Designing a minibinder against the putative metal-dependent hydrolase NQZ67_02600

A surface made largely of loops, with acidic, basic and aromatic side chains close together, poses an awkward chemical problem. Polar groups that give up water on binding need new partners, and a charge that suits one patch may be repelled by the next. The site considered here, on the bacterial putative metal-dependent hydrolase NQZ67_02600, is such a surface, and the binder is a 63-residue protein with three helices. All structures and effects on binding described here are a prediction model's estimates, presumably sensible but never measured.

Target sequence: MDLKYPIGTFEHIGDISLEQREAWIRDITELPSLMRQAVQGLTEEQLRIPYREGGWTIRQVVHHVADSHMNSYIRFKLALTEDNPTIRPYHEDRWAELPDTELEPIETSLQLLDSLHRRWVRLLAVMTDEQFARTFYHPGSQETMRLDMTVGSYSWHGRHHLAHITMLKERLNGF

Starting binder sequence: MNRPPAEYSESERRMFRMLVFMEPDLPVEDAEFFLAVALHDGNEAFAERAREKLERARERLAR

Modelled complex:
């Protein structure tokens, strides 16, 4: 099993069906509760264990998911209110090393995810097909990103980091 | 990621760019590969970010 990419990488070719989009929205809907389940019972000592050699600690993963999805939510609002806006990339790796990542309990970010995803999912639930076709421009990757594809990439992103936690937890149980 | 950069499709190359800008804790070997792809493509923004990710990956291994 690949510890860095436990569910592989995200790639989608071709059109995105309504069924596919709804499945991805369901993944985004479920993520906050699944993250809570995944970290349940981990001690502070265990939260400081990297999920792989040279990787992030579980603590960093949890806070990062909140940071990442906050940025994504803002990008959705920008793309829904402006015509193909250029978003600002952020240095997610440096954000993960800022002091709040170490000083704040993971519960703070779990609560942030709860509220953030509640608003995000409510927005997604009422978006039209035309709105899902709207875009933003990522100047770092030099890509124009459709919102429906972005739903898919963040369905993957949440599940990707969830797997980092669940697989480490399984390894810590030693079976 | 064991093929030369020129052998990957445009779809795969877009995915590499997204990983560099989405994935915070890339392994050293992945960051090295993505930098090689960026340099092959002449993509300065991608190369700059991949180089930063490589430096940070090495720092994480060195503690």
């Amino acid at each position: 099993m690949d510890l860095k990419y436990p569910i592989g990488t995200f790639e989608h070719i071709g059109d995105i069906s309504l069924e596919q989009r709804e499945a991805w929205i369901r993944d985004i809907t479920e993520l906050p509760s699944l993250m809570r389940q995944a970290v349940q019972g981990l001690t502070e000592e265990q939260l400081r264990i990297p999920y792989r050699e040279g990787g992030w600690t579980i603590r960093q993963v949890v806070h990062h998911v909140a940071d990442s999805h906050m940025n994504s939510y803002i990008r959705f609002k920008l793309a829904l209110t402006e015509d193909n806006p250029t978003i600002r990339p952020y240095h997610e790796d440096r954000w993960a090393e800022l002091p709040d990542t170490e000083l704040e309990p993971i519960e703070t970010s779990l609560q942030l995810l709860d509220s953030l995803h509640r608003r995000w999912v409510r927005l997604l639930a009422v978006m039209t097909d035309e709105q899902f076709a709207r875009t933003f421009y990522h100047p770092g990757s030099q890509e124009t990103m459709r919102l429906d594809m972005t739903v898919g990439s963040y369905s993957w992103h949440g599940r990707h980091h969830l797997a980092h936690i669940t697989m480490l937890k399984e390894r810590l149980n030693g079976f | 990621m064991n093929r030369p950069p020129a052998e990957y499709s445009e779809s795969e190359r877009r995915m590499f760019r997204m990983l560099v800008f989405m994935e915070p804790d890339l392994p050293v070997e992945d960051a090295e590969f993505f930098l090689a792809v960026a340099l092959h493509d002449g993509n300065e923004a991608f190369a700059e970010r991949a180089r930063e990710k490589l430096e940070r990956a090495r720092e994480r291994l060195a503690r």

Each variant is made from the running best, initially the starting design, and compared with it. Mutations always refer to the binder.

E23Q + L26F, in the loop after helix 1, is predicted to impair binding severely. Binder E23 forms a salt bridge with target K4 and a hydrogen bond with target H160, while binder L26 only grazes the surface. The variant cannot be placed reliably on the target. Lost charge or added bulk could be responsible.

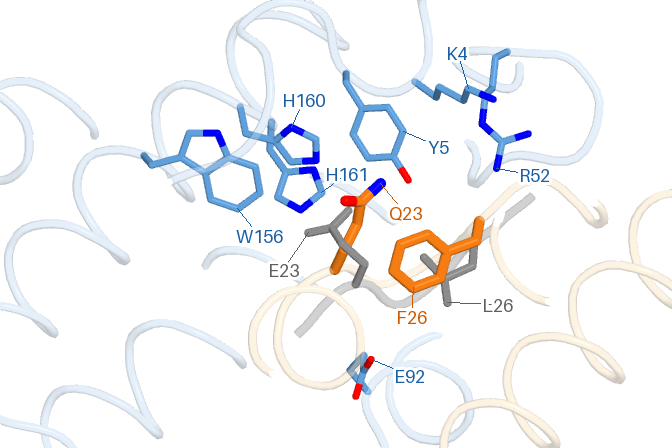
E23Q + L26F, with old side chains in gray, new ones in orange, and target residues including K4, Y5, R52 and H160 in blue. Throughout, dashed lines are the polar contacts of just the one model drawn; the text goes by what most predictions agree on, which may be fewer bonds.

M22E + D30E, in helices 1 and 2, is predicted to improve binding. Binder M22 lies against target Y154, W156 and H157, whereas glutamate instead forms a salt bridge with target R75 and a hydrogen bond with target H138. Binder E30 keeps the hydrogen bond that aspartate makes to target Y5 and adds packing against it. The binder's loop also gains backbone hydrogen bonds to target K4, though helix 1 loses its packing on target T9. Charge pairing at 22 and longer reach at 30 may both help. This variant becomes the running best.

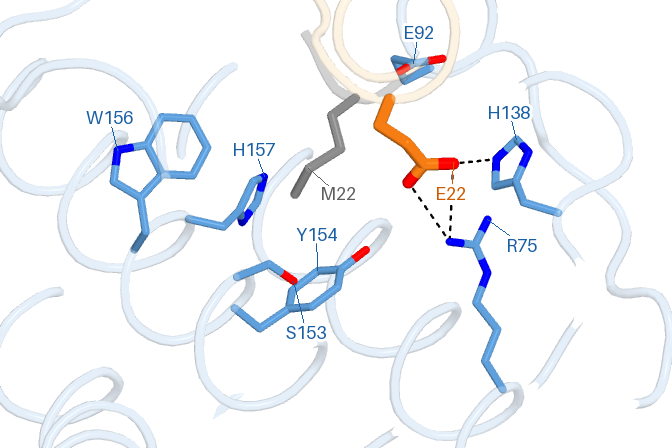
M22E among target R75, H138, Y154, W156 and H157.

D25L + R49P, in the loop and helix 3, is a far poorer predicted binder, with no dependable bound arrangement. Binder D25 pairs with target R52 and hydrogen-bonds to target Y51 and the backbone of target W56, none of which a leucine side chain can do. Proline removes the salt bridge from binder R49 to target E92 and may also distort the helix.

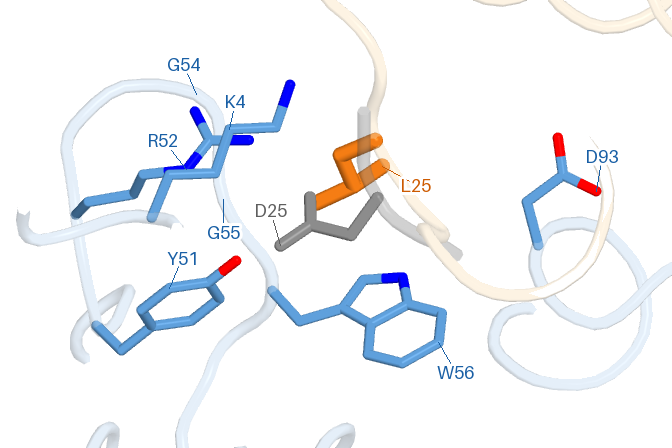
D25L beside target Y51, R52, G55 and W56.

With E22M + D25N, predicted binding is greatly reduced and the binder's position is uncertain. Restoring methionine gives up the salt bridge to target R75, while asparagine keeps the shape of aspartate but lacks its charge for target R52. Since the starting design docks with M22, suspicion falls mainly on D25N.

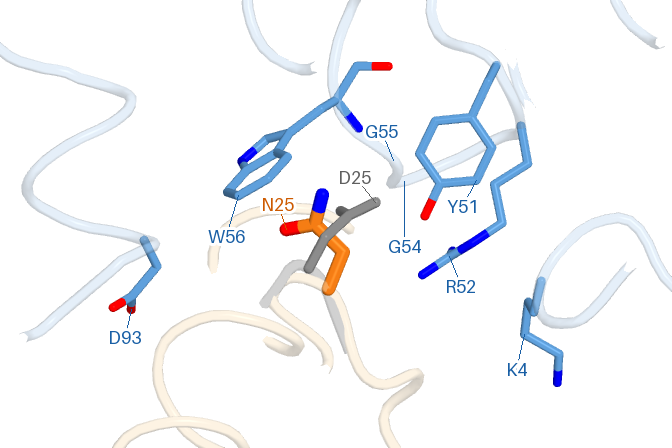
D25N with target K4, Y51, R52 and W56.

L19I + D25E underperforms heavily in silico and yields no trustworthy complex. Binder L19, in helix 1, only brushes target Y5, so it has little contact to lose. Glutamate preserves the charge at 25, but its extra methylene may carry the carboxylate out of register with target Y51, R52 and W56.

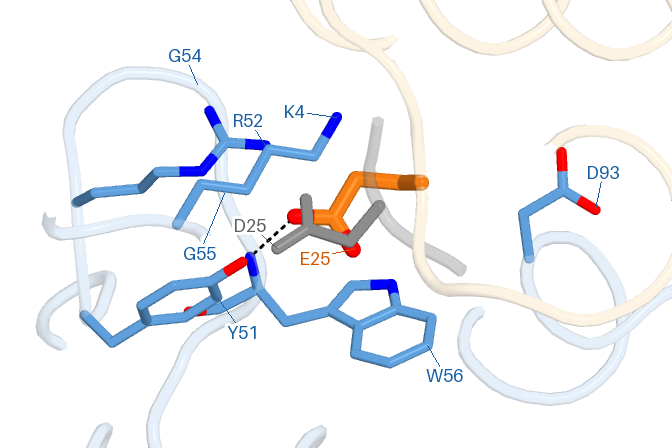
D25E near target Y51, R52, W56 and D93.

D25Q + R63E is predicted to be strongly deleterious, and no clear binding mode emerges. Glutamine changes both the length and the charge of binder D25. At the binder's C terminus, R63 forms a salt bridge with target E97, which glutamate would tend to repel. Either change could contribute.

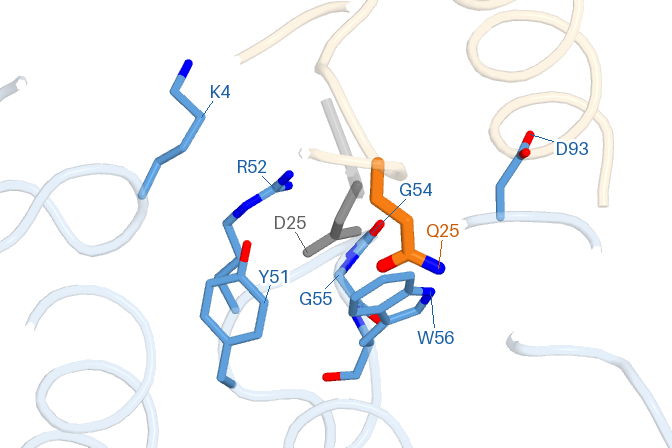
D25Q alongside target Y51, R52, G54 and W56.

E22F + D25A is a much poorer predicted binder that the model cannot dock with confidence. Both mutations remove a carboxylate, one paired with target R75 and the other with target R52. Nonpolar side chains offer these arginines no counter-charge, which plausibly explains the decline.

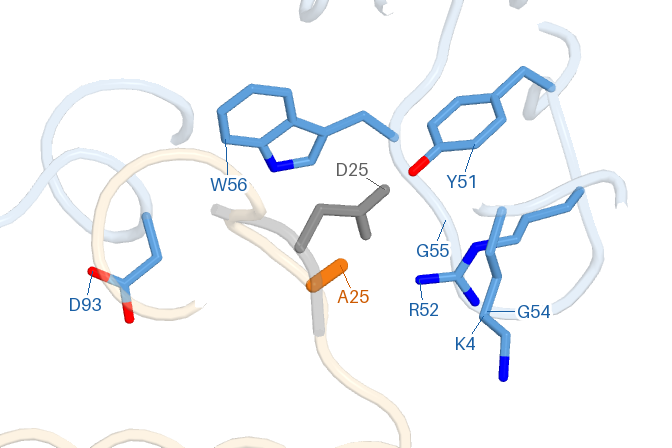
D25A with target Y51, R52, G55 and W56.

L19Y + P27Y, in helix 1 and the following loop, leaves predicted binding essentially unchanged. Binder Y19 rests on target T9, where leucine has almost no target contact. Binder Y27 retains proline's packing on target K4 and R52, reaches target Y5, and hydrogen-bonds to target D2 and the K4 backbone. However, binder E23 loses packing on target H160, and binder D25 loses its backbone hydrogen bond to target K4. Gains and losses may cancel, and neither mutation is kept.

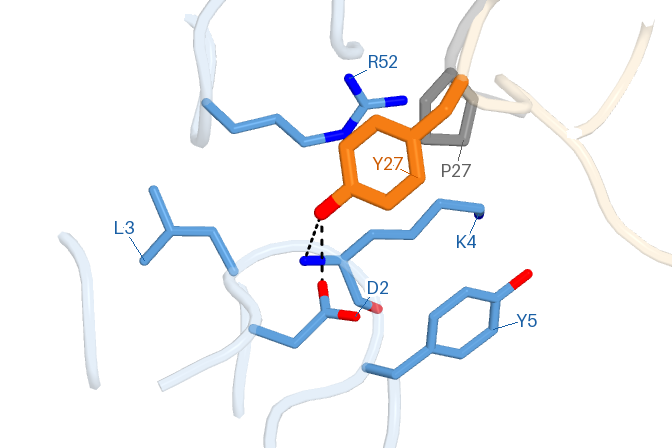
P27Y beside target D2, K4, Y5 and R52.

M18L + D25W is predicted to impair binding greatly, leaving no reliable placement. Binder M18, in helix 1, sits against target S141 and M145, and leucine could alter that fit. The likelier difficulty is tryptophan, which brings a large uncharged ring to a spot where a small carboxylate makes close polar contacts.

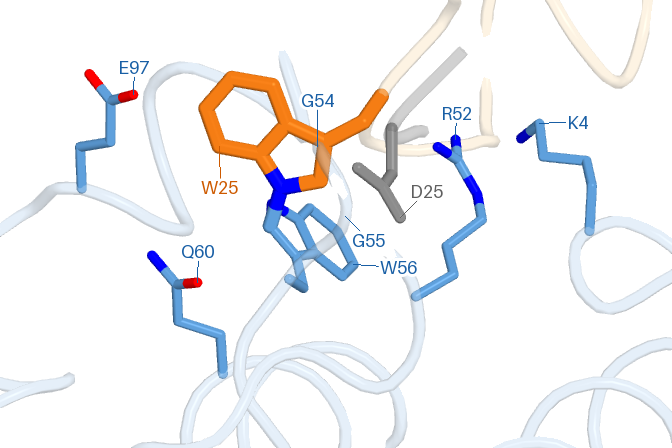
D25W among target K4, R52, W56, Q60 and E97.

M15Q + M18V, both in helix 1, outperforms the running best in silico. Binder M15 scarcely reaches target T9, but glutamine hydrogen-bonds to the backbone of target F10. The shorter V18 keeps only glancing contact with target S141 and M145, and binder N43 gains a hydrogen bond to target Q142. The new polar contacts may outweigh the lost packing, although the two mutations are not tested separately. Both are carried forward, joining M22E + D30E.

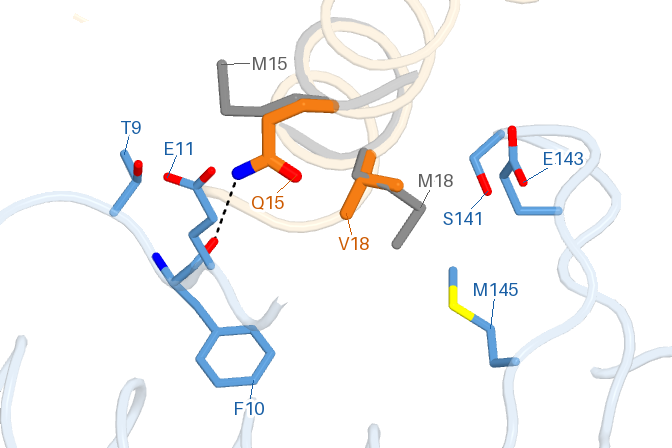
M15Q + M18V with target T9, F10, S141, E143 and M145.

For L19Y + D25S, predicted binding is sharply reduced, and the complex is too uncertain to interpret. Binder L19 now lies on target T9, and tyrosine there appears tolerated in the earlier pairing with P27Y. That points toward serine, which is uncharged and probably too short to replace aspartate between target Y51, R52 and W56.

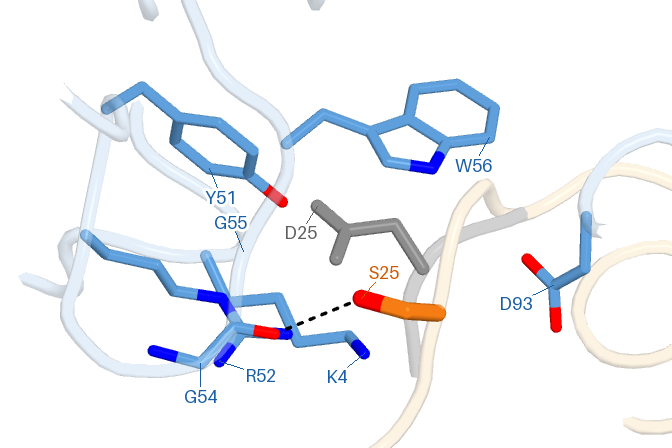
D25S near target K4, Y51, R52 and W56.

E52W + K53S, both in helix 3, underperforms by a wide margin in silico. Binder E52 hydrogen-bonds to target H91 and pairs with target R94, while binder K53 forms salt bridges with target E92 and D93. Tryptophan merely leans on target R94, and serine finds no lasting partner. Farther away, binder R17 loses its salt bridge to target E143. Packing seems a poor substitute for matched charges here.

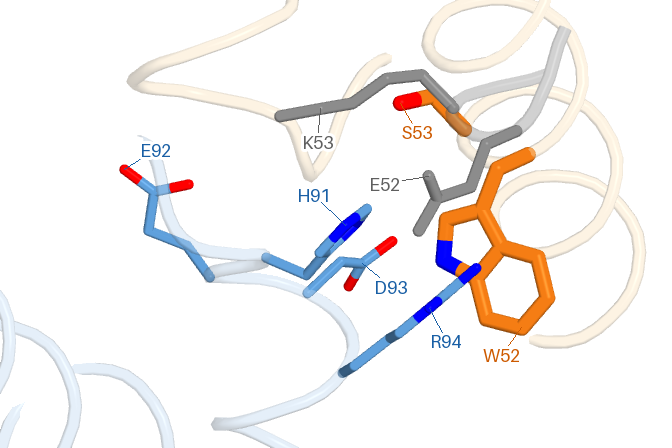
E52W + K53S opposite target H91, E92, D93 and R94.

F21I + E52D, in helices 1 and 3, is a poorer predicted binder. Isoleucine touches the same target residues as phenylalanine, namely H138, G140 and S141. Aspartate keeps the salt bridge to target R94 but loses the hydrogen bond to target H91, presumably through shorter reach. A flat ring may also fit better at 21, though the contacts do not show this.

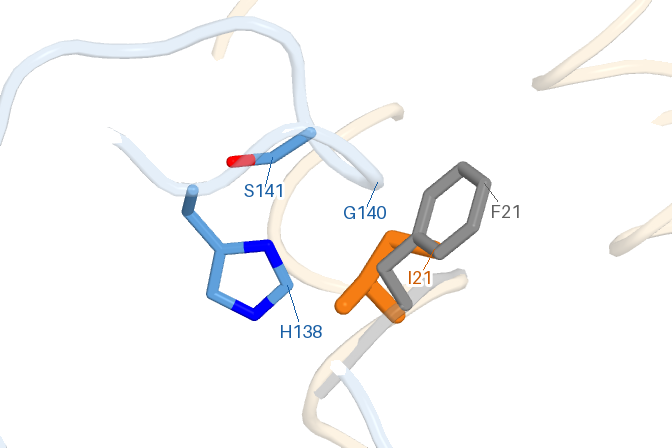
F21I against target H138, G140 and S141.

E52V + K53S is predicted to be deleterious. Valine only skims target R94, serine again gives up target E92 and D93, and binder E23 trades its salt bridge with target K4 for contacts with target W156 and H157. The decline is smaller than with E52W + K53S, so valine is the less costly replacement in this setting, for reasons the contacts leave unclear.

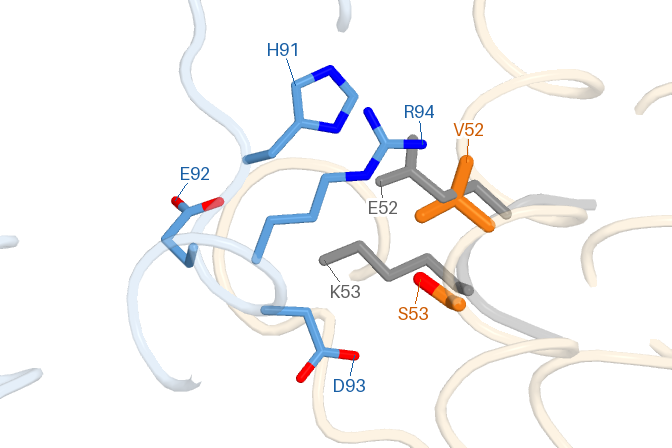
E52V + K53S with target H91, E92, D93 and R94.

R14Q + R17E, in helix 1, is predicted to impair binding drastically, with no credible docked structure. Both binder arginines form salt bridges with target E143, and R17 also hydrogen-bonds to the backbone of target S141. Neutralizing one charge and reversing the other probably turns local attraction into repulsion.

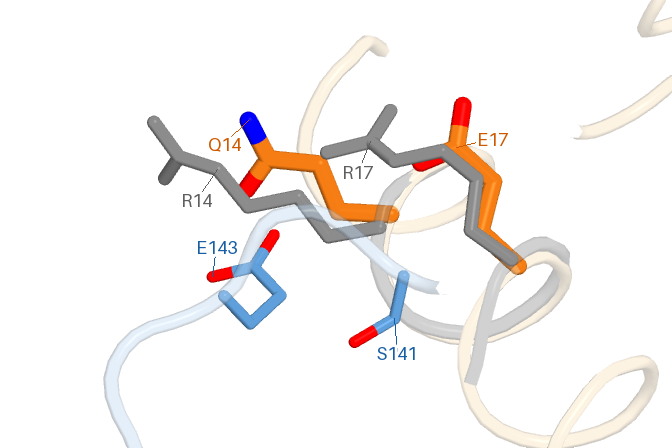
R14Q + R17E beside target S141 and E143.

With E52Y + R60T, both in helix 3, predicted binding is much reduced. Tyrosine lies against target H91 and R94 without glutamate's polar bonds. Binder R60 hydrogen-bonds to the backbone of target G54 and pairs with target D93, whereas threonine hardly reaches the surface. Binder L61 also loses contact with target E53. New bonds from binder R49 to target H91 and from binder R56 to target E97 apparently do not compensate.

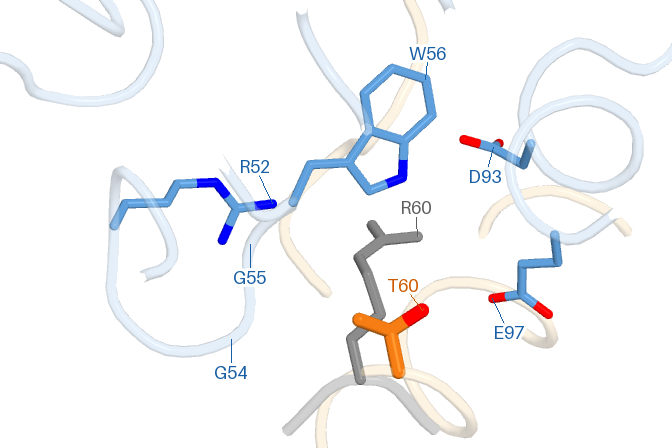
R60T near target R52, G54, G55, D93 and E97.

L19I + K53Q is a far poorer predicted binder. Isoleucine loosens the contact with target T9, and glutamine replaces lysine's salt bridges to target E92 and D93 with a faint touch on D93. Binder E23 and D25 lose some packing too, although binder R56 picks up a salt bridge to target D93. Every variant lacking K53 declines, which suggests that its charge matters, but each carries a second mutation.

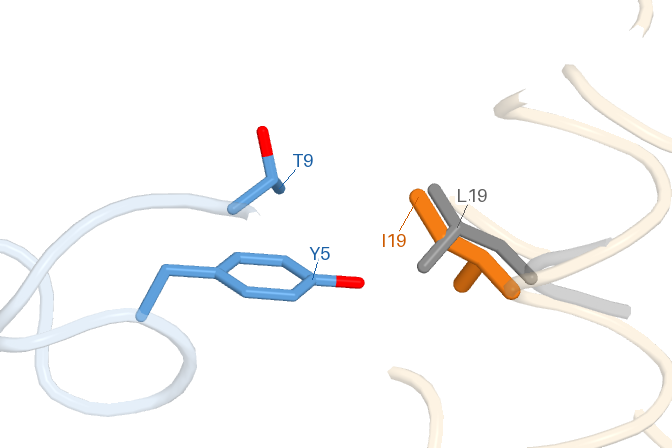
L19I next to target Y5 and T9.

E30I + R49H, in helices 2 and 3, is predicted to be highly deleterious, and the binder finds no well-defined position. Isoleucine cannot supply glutamate's hydrogen bond to target Y5. Histidine, shorter than arginine and mostly neutral, is unlikely to sustain the salt bridge to target E92.

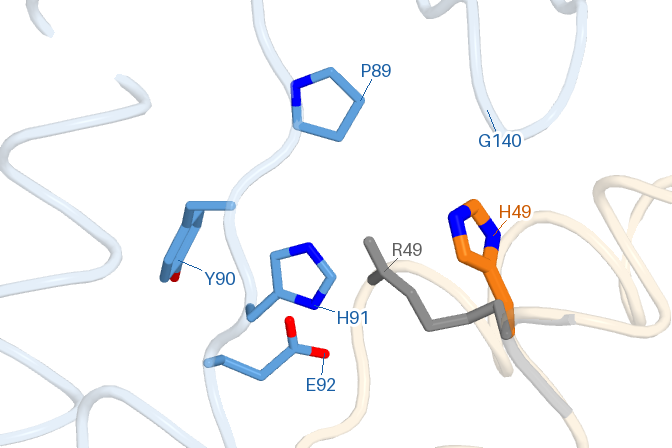
R49H, with the variant laid onto the running best's pose, near target Y90, H91 and E92.

R17M + E30D underperforms severely in silico. Methionine still lies against target S141 but loses the hydrogen bond to its backbone and the salt bridge to target E143. Aspartate makes only marginal contact with target Y5, although it forms a hydrogen bond there in the starting design. The hydrogen bonds from binder Q15 and N43 also disappear, so the cost may be spread across the interface.

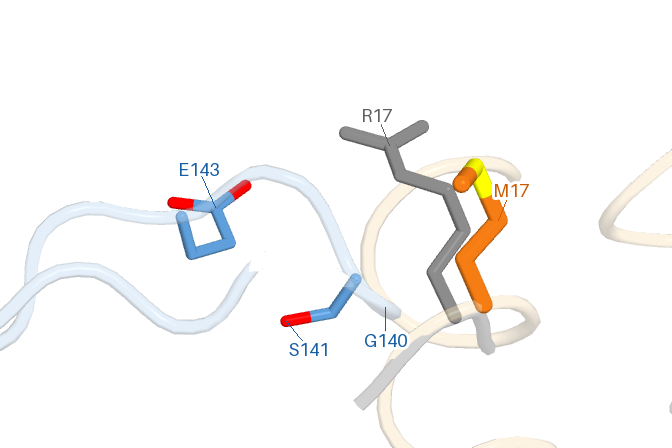
R17M with target G140, S141 and E143.

The best design overall is M15Q + M18V + M22E + D30E, a far better predicted binder than the start, with a confidently modelled interface.

Final binder sequence: MNRPPAEYSESERRQFRVLVFEEPDLPVEEAEFFLAVALHDGNEAFAERAREKLERARERLAR

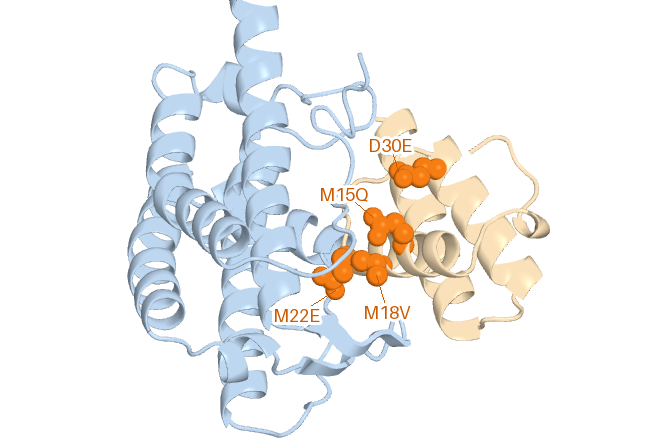
The whole final complex, with the target in pale blue, the binder in pale orange and side chains that differ from the start as orange spheres.

For this target, the predictions favor an acidic binder loop flanked by helices that answer the local charges. The most consistent preference is for aspartate at 25, facing target Y51, R52 and W56. Every replacement tried, always alongside another mutation, comes with a large predicted loss. Nearby, the favored design has glutamates at 22 for target R75 and H138, at 23 for target K4 and H160, and at 30 for target Y5.

On helix 1, the predictions favor arginines at 14 and 17 for target E143, glutamine at 15 together with valine at 18, and perhaps phenylalanine at 21. On helix 3, they favor long basic side chains at 49, 53 and 60 for target E92 and D93, with glutamate at 52 for target H91 and R94. Because the mutations come in pairs, these individual assignments remain inferences. The changes to avoid are resizing binder D25, neutralizing or reversing paired charges, and trading polar bonds for hydrophobic bulk, while tyrosines at 19 and 27 together add contacts without any predicted gain.